Engineer: The target is an Asgard group protein with an NADPH-dependent FMN reductase-like domain. Its site spans several strands and their flanking helices and loops.

Target sequence: MNDILEKKGMESRILHLHELNIKHCRGCFWCYEGFPLRCVQDDDDMNEIYPKIIEADTIIFASPIYWFNYSGQLKLFIDRLVALHVKGGHKLDGKRFAVLFVYGDTNVKESGVQHAINSIKHLIRYMKGETLGIVHGTANDIGDAEKNTRLVAEVRELANKICNAS

Starting 68-residue minibinder: MEEETEEEEERRRGRNKRTIIIIIADAEGFDEEAVAEADDDDEEEFLLRLLLPFLLALARALRRYASS

This is the structural model for those sequences.
Amino acid sequence: MNDILEKKGMESRILHLHELNIKHCRGCFWCYEGFPLRCVQDDDDMNEIYPKIIEADTIIFASPIYWFNYSGQLKLFIDRLVALHVKGGHKLDGKRFAVLFVYGDTNVKESGVQHAINSIKHLIRYMKGETLGIVHGTANDIGDAEKNTRLVAEVRELANKICNAS
Amino acid sequence: MEEETEEEEERRRGRNKRTIIIIIADAEGFDEEAVAEADDDDEEEFLLRLLLPFLLALARALRRYASS
């Protein structure tokens, strides 16, 4: 289900991956034949999503950390971005990105969030994108009003970068 | 020199509009009803009210499992 929200010169679209039918990439390389900007798998939701991603100026990934990386749900989606490959590049080249991670561990090192951060940064760099920010925290800190003030400030700063980015 | 046609002006307006897509990997049953737009919010505050409730909802769910 797509949610579209508009506010004074800004249009936001929200994709909840658990509500979408997104199959895994089959590794067939059909999308390299003439670079059609679509996947041969047309019986799920991805081919409707590709034009919306291409249109966006800023892409935000939000995920829990499961088993030392961002979720498998997000990974399935990311794998399908191969369909946006073009000769000499990718349709997402040059976009702006922001990332939100949450993990259940009591400290950042035990979560393995750094592995998810390194992976997503590499992806963004490959697409020649700009990382506006990566905000992350433990579920305990985020849920505690006395401990989440810094996280809220970080999210507010990220929102400011997104809204004021040229 | 106002040479722009209506079609060119509409394309320029579309090019100046910020478009954001948020890809959320969330758990089944997340309730986003608390994600409400306040009419007097500017763009920054609106985006904050969009992003923060997702983090709070996920944190709440993860804390329940950790405490069991």
């Amino acid at each position: 289900m797509n949610d579209i929200l508009e506010k004074k010169g800004m249009e936001s679209r929200i994709l909840h991956l658990h509500e979408l039918n997104i199959k895994h990439c089959r590794g067939c390389f059909w999308c390299y034949e003439g670079f059609p900007l679509r996947c041969v798998q047309d019986d799920d939701d991805m081919n409707e999503i590709y034009p919306k991603i291409i249109e966006a100026d800023t892409i935000i990934f939000a995920s829990p950390i499961y088993w030392f990386n961002y979720s498998g749900q997000l990974k399935l989606f990311i794998d399908r971005l191969v369909a946006l490959h073009v000769k000499g590049g990718h349709k997402l080249d040059g976009k702006r990105f922001a990332v939100l991670f949450v993990y259940g561990d009591t400290n950042v090192k035990e979560s393995g969030v750094q592995h998810a951060i390194n992976s997503i940064k590499h992806l963004i760099r490959y697409m020649k994108g700009e990382t506006l920010g990566i905000v992350h925290g433990t579920a305990n800190d985020i849920g505690d009003a006395e401990k989440n003030t810094r996280l809220v400030a970080e999210v507010r700063e990220l929102a400011n970068k997104i809204c004021n980015a040229s | 020199m106002e040479e722009e046609t209506e079609e060119e002006e509409e394309r320029r307006r579309g090019r100046n509009k910020r478009t954001i897509i948020i890809i959320i990997a969330d758990a089944e049953g997340f309730d986003e009803e608390a994600v409400a737009e306040a009419d007097d919010d500017d763009e920054e505050e609106f985006l904050l009210r969009l992003l923060l409730p997702f983090l709070l909802a996920l944190a709440r769910a993860l804390r329940r499992y950790a405490s069991s």

Analyst: All structures and binding effects here are computed rather than measured, and may be mistaken.

Engineer: Swapped residues are always the binder's, and their partners the target's. Loop residue Glu28 grazes His18; on the binder's long helix, Glu44 touches Ala159 and Asn160, and Phe46 touches Leu5, Lys7 and Met10. Is Glu28Asn/Glu44Trp/Phe46Ile tighter or looser than the start?

Analyst: Looser, by prediction. The binder has no reliable placement, so contacts cannot explain why.

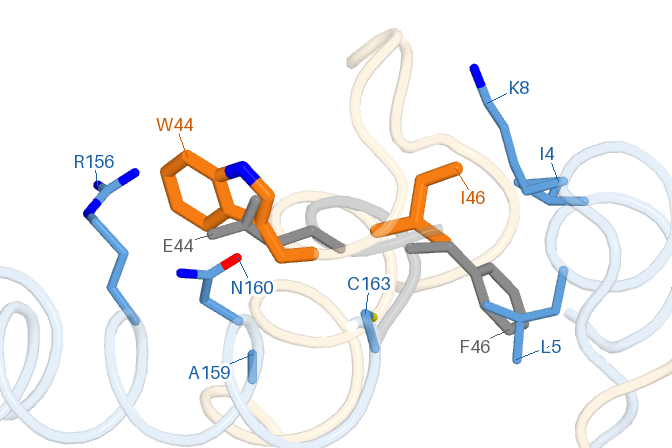
Glu44Trp/Phe46Ile near target Leu5, Ala159 and Asn160, with old side chains gray, new ones orange and target residues blue. Here and below, any dashes link polar atoms that lie close in one sampled model; a bond that most other predictions lack is treated as absent in the text.

Engineer: Loop residue Arg18 pairs its backbone with Gly9 and Glu11, and strand residue Ala25 with Ala62. True or false: Arg18Met/Ala25Ser/Glu44Tyr outperforms the start.

Analyst: False, it is predicted to underperform. Its placement is also too uncertain to interpret, and the start remains the incumbent.

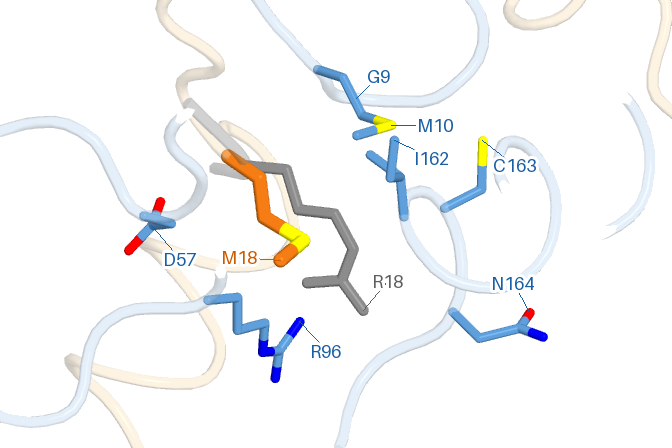
Arg18Met near target Gly9, Met10 and Cys163.

Engineer: On the strand, Ile20 lies against Met10, Ile60 and Ile162, and Ile24 against Ile14. Does Ile20Arg/Ile24Val strengthen, weaken or preserve binding?

Analyst: Strengthens, by this estimate, and both swaps carry forward. Arg20 forms a salt bridge with Glu11 and backbone bonds with Asp57 and Thr58, while Val24 meets Leu17, Phe61 and Phe77. The strand's register, meaning its alignment with the target's strands, shifts by one residue. Plausibly this keeps the charged arginine out of a hydrophobic pocket, though neither swap is tested alone.

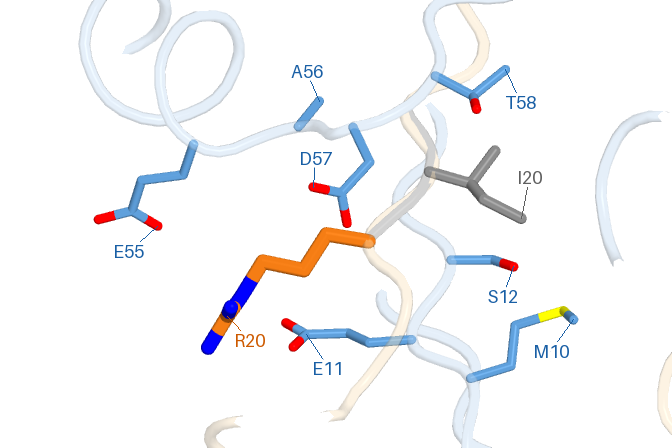
Ile20Arg near target Glu11, Glu55 and Asp57.

Engineer: Loop residue Asp41 has no lasting partner, Glu44 hydrogen-bonds to Asn160, and helical Leu55 touches Leu100, Val102 and Leu151. Would Asp41Tyr/Glu44Phe/Leu55Val hold more firmly than the new incumbent?

Analyst: No, less firmly, as modelled. Tyr41 only brushes Lys8, Phe44 lacks the hydrogen bond, and Val55 meets Ile142 and Leu151. Valine may be too short to reach the target's sheet.

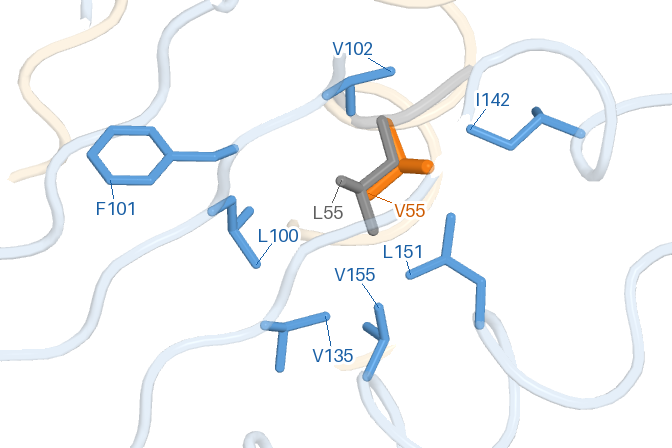
Leu55Val near target Leu100, Val102, Ile142 and Leu151.

Engineer: Arg18 now touches Glu11, Val24 sits against Phe61 and Phe77, and helical Glu43 meets Met10. Is Arg18Met/Val24Met/Glu43Trp likely to strengthen binding?

Analyst: No, predicted binding is far weaker, with no dependable placement. Methionine might crowd the pocket around binder position 24, but that is conjecture.

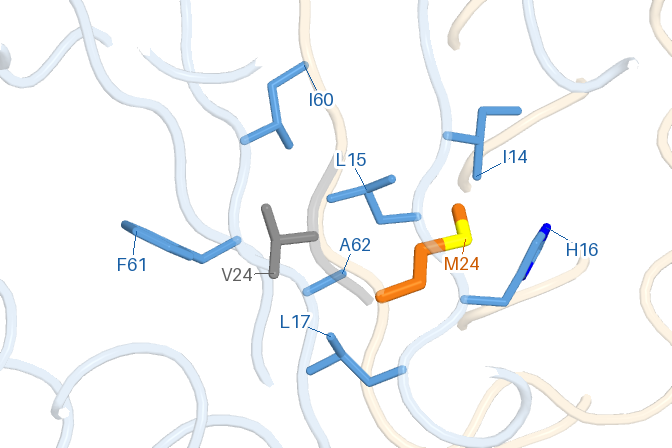
Val24Met near target Leu17, Phe61 and Ala62.

Engineer: Arg18 and Arg20 both contact Glu11, and strand residue Ile22 rests against Leu15, Ile53 and Ile59. Is Arg18Glu/Arg20Met/Ile22Val tighter or looser than the incumbent?

Analyst: Looser, by prediction. Met20 turns toward Ile60 and Ile162, and Val22 toward Ile14. A hydrophobic residue 20 seems to draw the strand back into its starting register, and the salt bridge to Glu11 is gone.

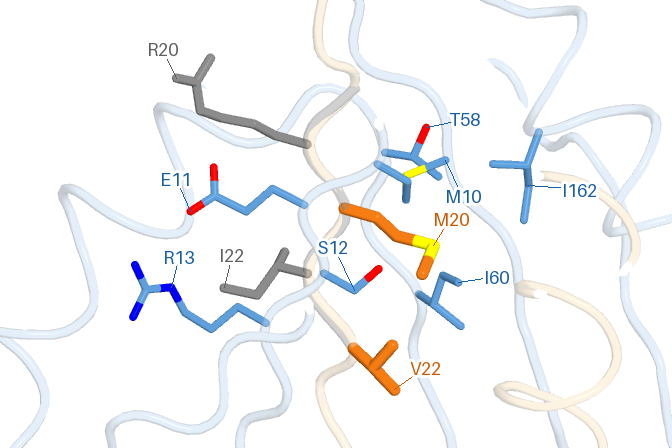
Arg20Met/Ile22Val near target Glu11, Ile60 and Ile162.

Engineer: Strand residue Ile23 touches Ile14 and Ile60, Glu44 bonds to Asn160, and helical Leu56 meets Ile142. True or false: Ile23Met/Glu44Tyr/Leu56Phe outperforms the incumbent.

Analyst: False, it is expected to underperform. Met23 keeps the same partners, Tyr44 loses the hydrogen bond, and Phe56 moves to Ala145. Binder Glu45 also loses its salt bridge to Arg156, so lost polar contacts may contribute.

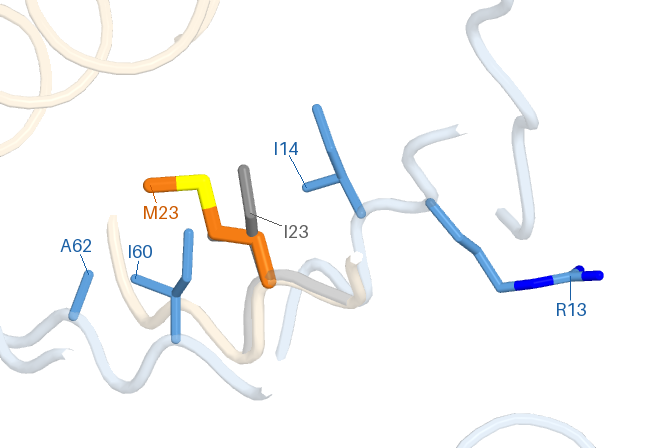
Ile23Met near target Ile14 and Ile60.

Engineer: Arg18 touches Glu11, Glu43 touches Met10, and helical Leu47 nestles among Met10, Ala159 and Ile162. What is your estimate for Arg18His/Glu43Val/Leu47Trp?

Analyst: It weakens binding, by this estimate. His18 meets Gly9, Val43 meets Lys8 and Cys163, and Trp47 adds Ser12. Binder Ile21 loses Met10, suggesting that the large ring disturbs neighboring packing.

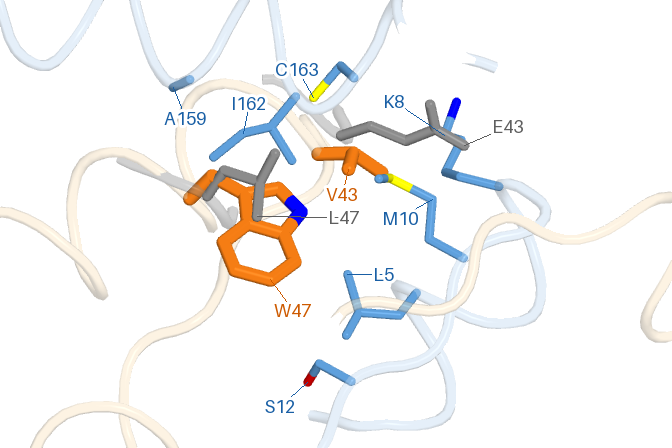
Leu47Trp/Glu43Val near target Lys8, Met10 and Ile162.

Engineer: Strand residue Thr19 pairs with Gly9 and Glu11, and loop residue Phe30 covers Ile14 and His16. Would Thr19Met/Phe30Glu hold more firmly?

Analyst: No, less firmly, as modelled. Met19 adds Ile162 and Cys163, but Glu30 finds no stable partner. Stripping the aromatic cover from the target's strand probably outweighs that gain.

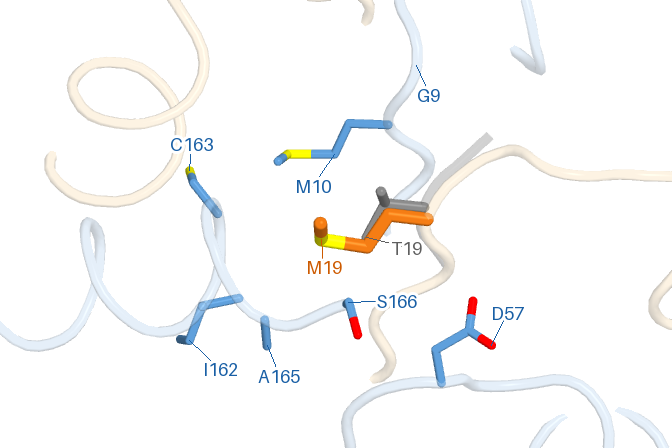
Thr19Met near target Gly9, Ile162 and Cys163.

Engineer: Strand residue Ile21 and helical Leu47 both touch Met10 and Ile162, while Leu48 touches Val155 and Arg156. Is Ile21Trp/Leu47Val/Leu48Asp likely to strengthen binding?

Analyst: No, it is predicted to weaken it greatly. Trp21 loses the contact with Ile60, Val47 leaves Met10 and Ile162, and Asp48 gives up Val155 while forming a salt bridge with Arg156. The charge pair apparently cannot repay the disrupted hydrophobic core.

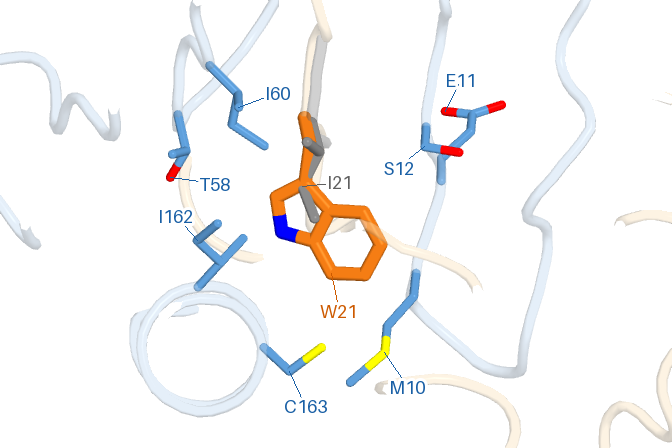
Ile21Trp near target Met10, Ile60 and Ile162.

Engineer: Just past the strand, Asp26 hydrogen-bonds to Ser71 and pairs its backbone with Ala62. Arg18 and Glu44 still contact Glu11 and Asn160, respectively. Is Arg18Glu/Asp26Pro/Glu44Leu tighter or looser?

Analyst: Looser, by prediction. Pro26, lacking both a backbone NH and a polar side chain, loses both bonds. Glu18 sits near the like-charged Glu11, and Leu44 makes no hydrogen bond. Any of these could hurt.

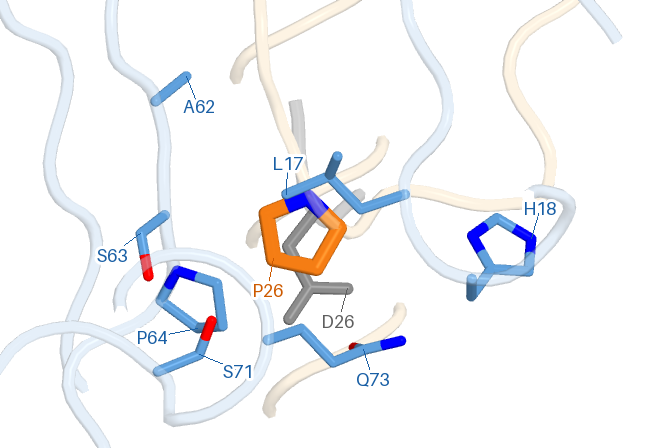
Asp26Pro near target Ala62, Pro64 and Ser71.

Engineer: Phe46 rests on Leu5 and Lys7, and Leu47 on Met10, Ala159 and Ile162. True or false: Phe46Trp/Leu47Ile outperforms the incumbent.

Analyst: False, the two roughly tie in predicted binding, so the incumbent stays. Trp46 adds Glu6 and Met10, and Ile47 adds Cys163. Both retain their chemical character and old partners, which may explain the tolerance.

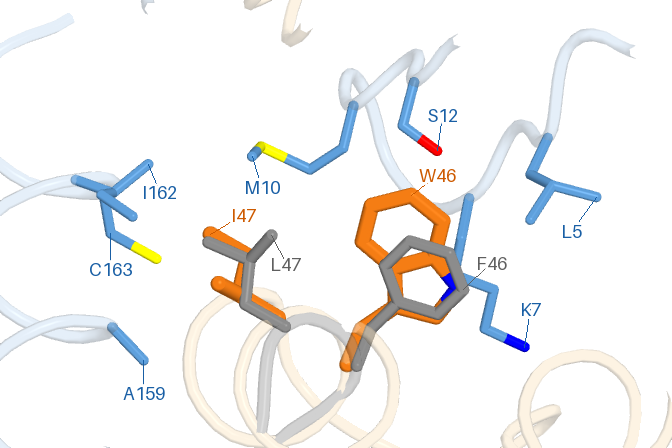
Phe46Trp/Leu47Ile near target Leu5, Met10 and Ile162.

Engineer: Arg11, in the binder's first helix, has no lasting partner. Thr19 pairs with Gly9 and Glu11, and Leu56 touches Ile142. Does Arg11Glu/Thr19Ile/Leu56Met strengthen, weaken or preserve binding?

Analyst: Weakens, by this estimate. The new glutamate stays unengaged and Met56 only skims Ile142. Ile19 takes over the pairing with Asp57 and Thr58, pushing binder Arg20 toward Met10 and out of its salt bridge. Arginine alone apparently cannot secure the register.

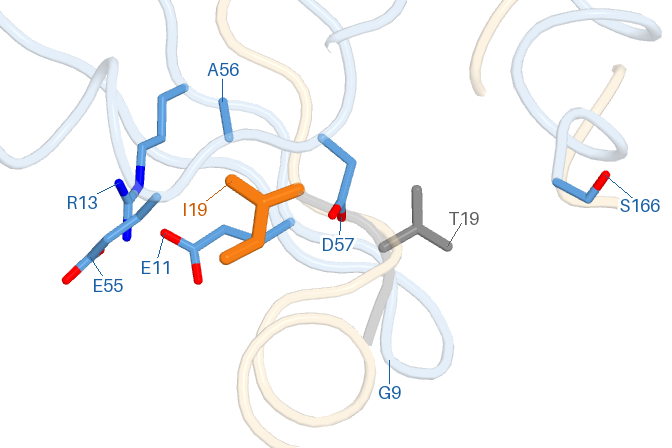
Thr19Ile near target Arg13, Ala56 and Asp57.

Engineer: Ile22 contacts Arg13, Leu15, Lys52, Ile53, Ala56 and Ile59, while helical Leu50 only grazes Leu5, Ser12 and Ile14. Would Ile22Leu/Leu50Gly hold more firmly?

Analyst: No, far less firmly, as modelled. Leu22 loses Lys52, Ala56 and Ile59, and Gly50 has no stable contact. Glycine's flexibility may also destabilize the helix, so either swap could be responsible.

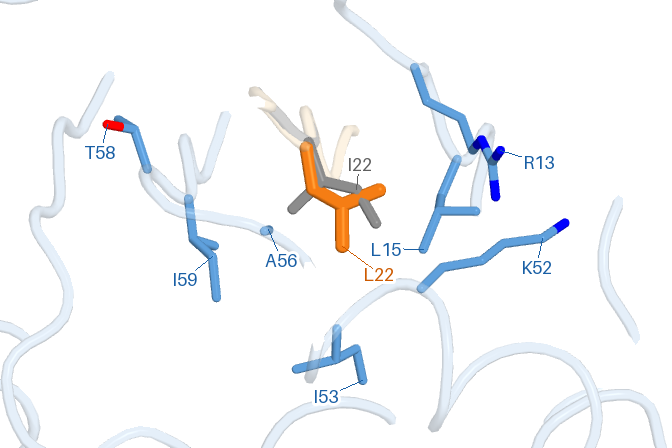
Ile22Leu near target Arg13, Leu15 and Ile53.

Engineer: Ile22 occupies that same pocket. Near the long helix's end, Leu62 touches Val102, Tyr103 and Ala139, and Tyr65 has no regular partner. Is Ile22Phe/Leu62Val/Tyr65Trp likely to strengthen binding?

Analyst: Yes, by prediction, and it becomes the incumbent. Phe22 lies against Arg13, Leu15, Lys52 and Ile53, Val62 adds Pro64, and Trp65 reaches Tyr66 and Trp67. The new aromatic patch plausibly helps, though no swap can be credited alone.

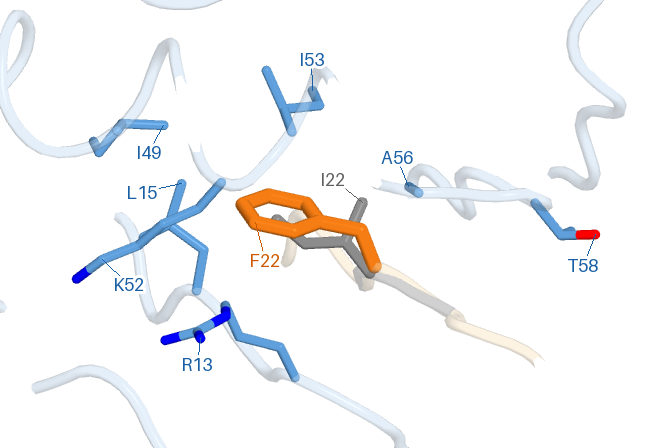
Ile22Phe near target Leu15, Lys52 and Ile53.

Engineer: Ile23 touches Ile14 and Ile60, Phe46 touches Leu5 and Lys7, and mid-helix Pro53 has no lasting contact. Is Ile23Val/Phe46Tyr/Pro53Thr tighter or looser?

Analyst: Tighter, as computed, and all three carry forward. Val23 keeps its partners, Tyr46 hydrogen-bonds to Ser12, and Thr53 stays off the interface. The added hydroxyl may help, as may relieving the helix of a proline.

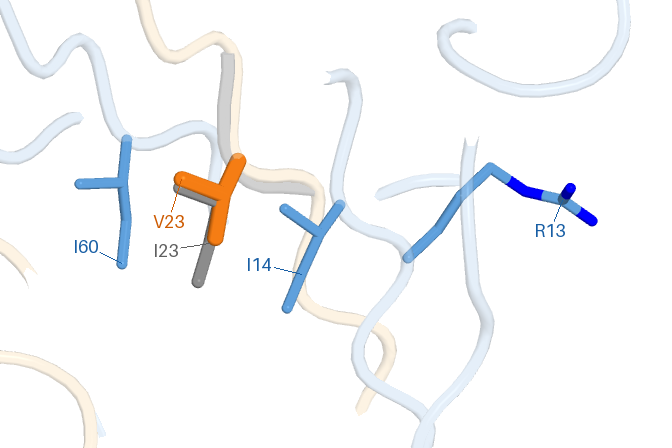
Ile23Val near target Arg13, Ile14 and Ile60.

Engineer: Asp26 bonds to Ser71, loop residue Asp42 brushes Lys8, and Leu47 touches Met10. True or false: Asp26Ile/Asp42Trp/Leu47Val outperforms the incumbent.

Analyst: False, it is expected to underperform. Ile26 keeps the backbone pairing but loses the Ser71 bond, Trp42 gains nothing, and Val47 no longer reaches Met10. Those losses probably matter.

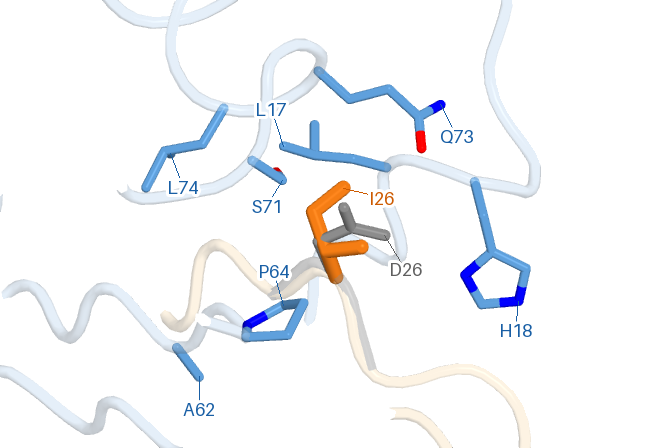
Asp26Ile near target Ala62, Ser71 and Gln73.

Engineer: Arg20 bridges to Glu11, Leu48 touches Val155 and Arg156, and helical Phe54 meets Ile14. What is your estimate for Arg20Ile/Leu48Val/Phe54Leu?

Analyst: It weakens predicted binding. Val48 keeps its partners and Leu54 moves to Leu100. Ile20 returns to Met10, Ile60 and Ile162, again suggesting that a hydrophobic residue here favors the starting register.

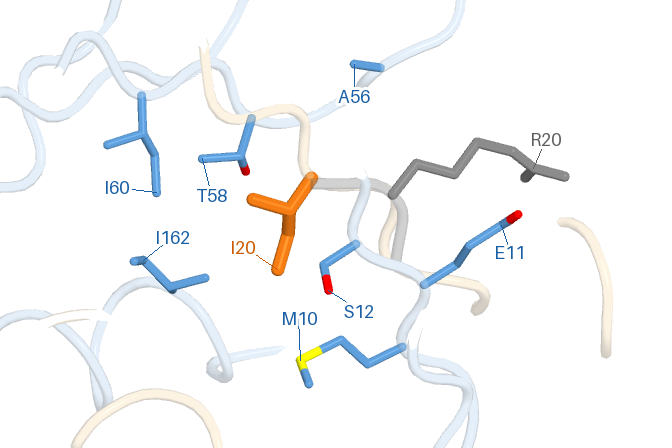
Arg20Ile near target Met10, Ile60 and Ile162.

Engineer: Which design is best overall?

Analyst: The one carrying Ile20Arg/Ile22Phe/Ile23Val/Ile24Val/Phe46Tyr/Pro53Thr/Leu62Val/Tyr65Trp. It is predicted to bind far better than the start, with a confidently modelled interface.

Its sequence: MEEETEEEEERRRGRNKRTRIFVVADAEGFDEEAVAEADDDDEEEYLLRLLLTFLLALARAVRRWASS

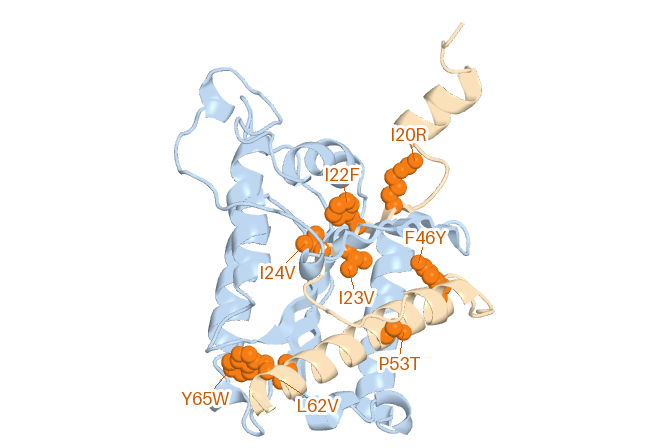
The final complex, with the target pale blue, the binder pale orange and side chains that differ from the start as orange spheres.

Engineer: What does this target want from a binder?

Analyst: The predictions favor a strand paired on both edges with the target's sheet. At binder positions 19 and 20 they favor threonine and arginine, the latter beside target Glu11. Hydrophobic residues follow at 21 to 24, including phenylalanine at 22 and compact valines at 23 and 24. Binder Asp26 bonds to target Ser71, and binder Phe30 covers target Ile14 and His16.

Along the binder's long helix, they favor glutamates at 44 and 45 near target Arg156, an aromatic at 46, and leucine-sized side chains at 47, 48, 55 and 56. The unvaried binder Leu51 and Leu58 also pack broadly, and binder Trp65 meets the target's aromatic loop.

Since the swaps come in groups, single-position lessons are inferences. The predictions disfavor designs with hydrophobic residues at binder 19 or 20, tryptophan at 21 or 47, charge at 30 or 48, no polar side chain at 26, or glycine within the long helix.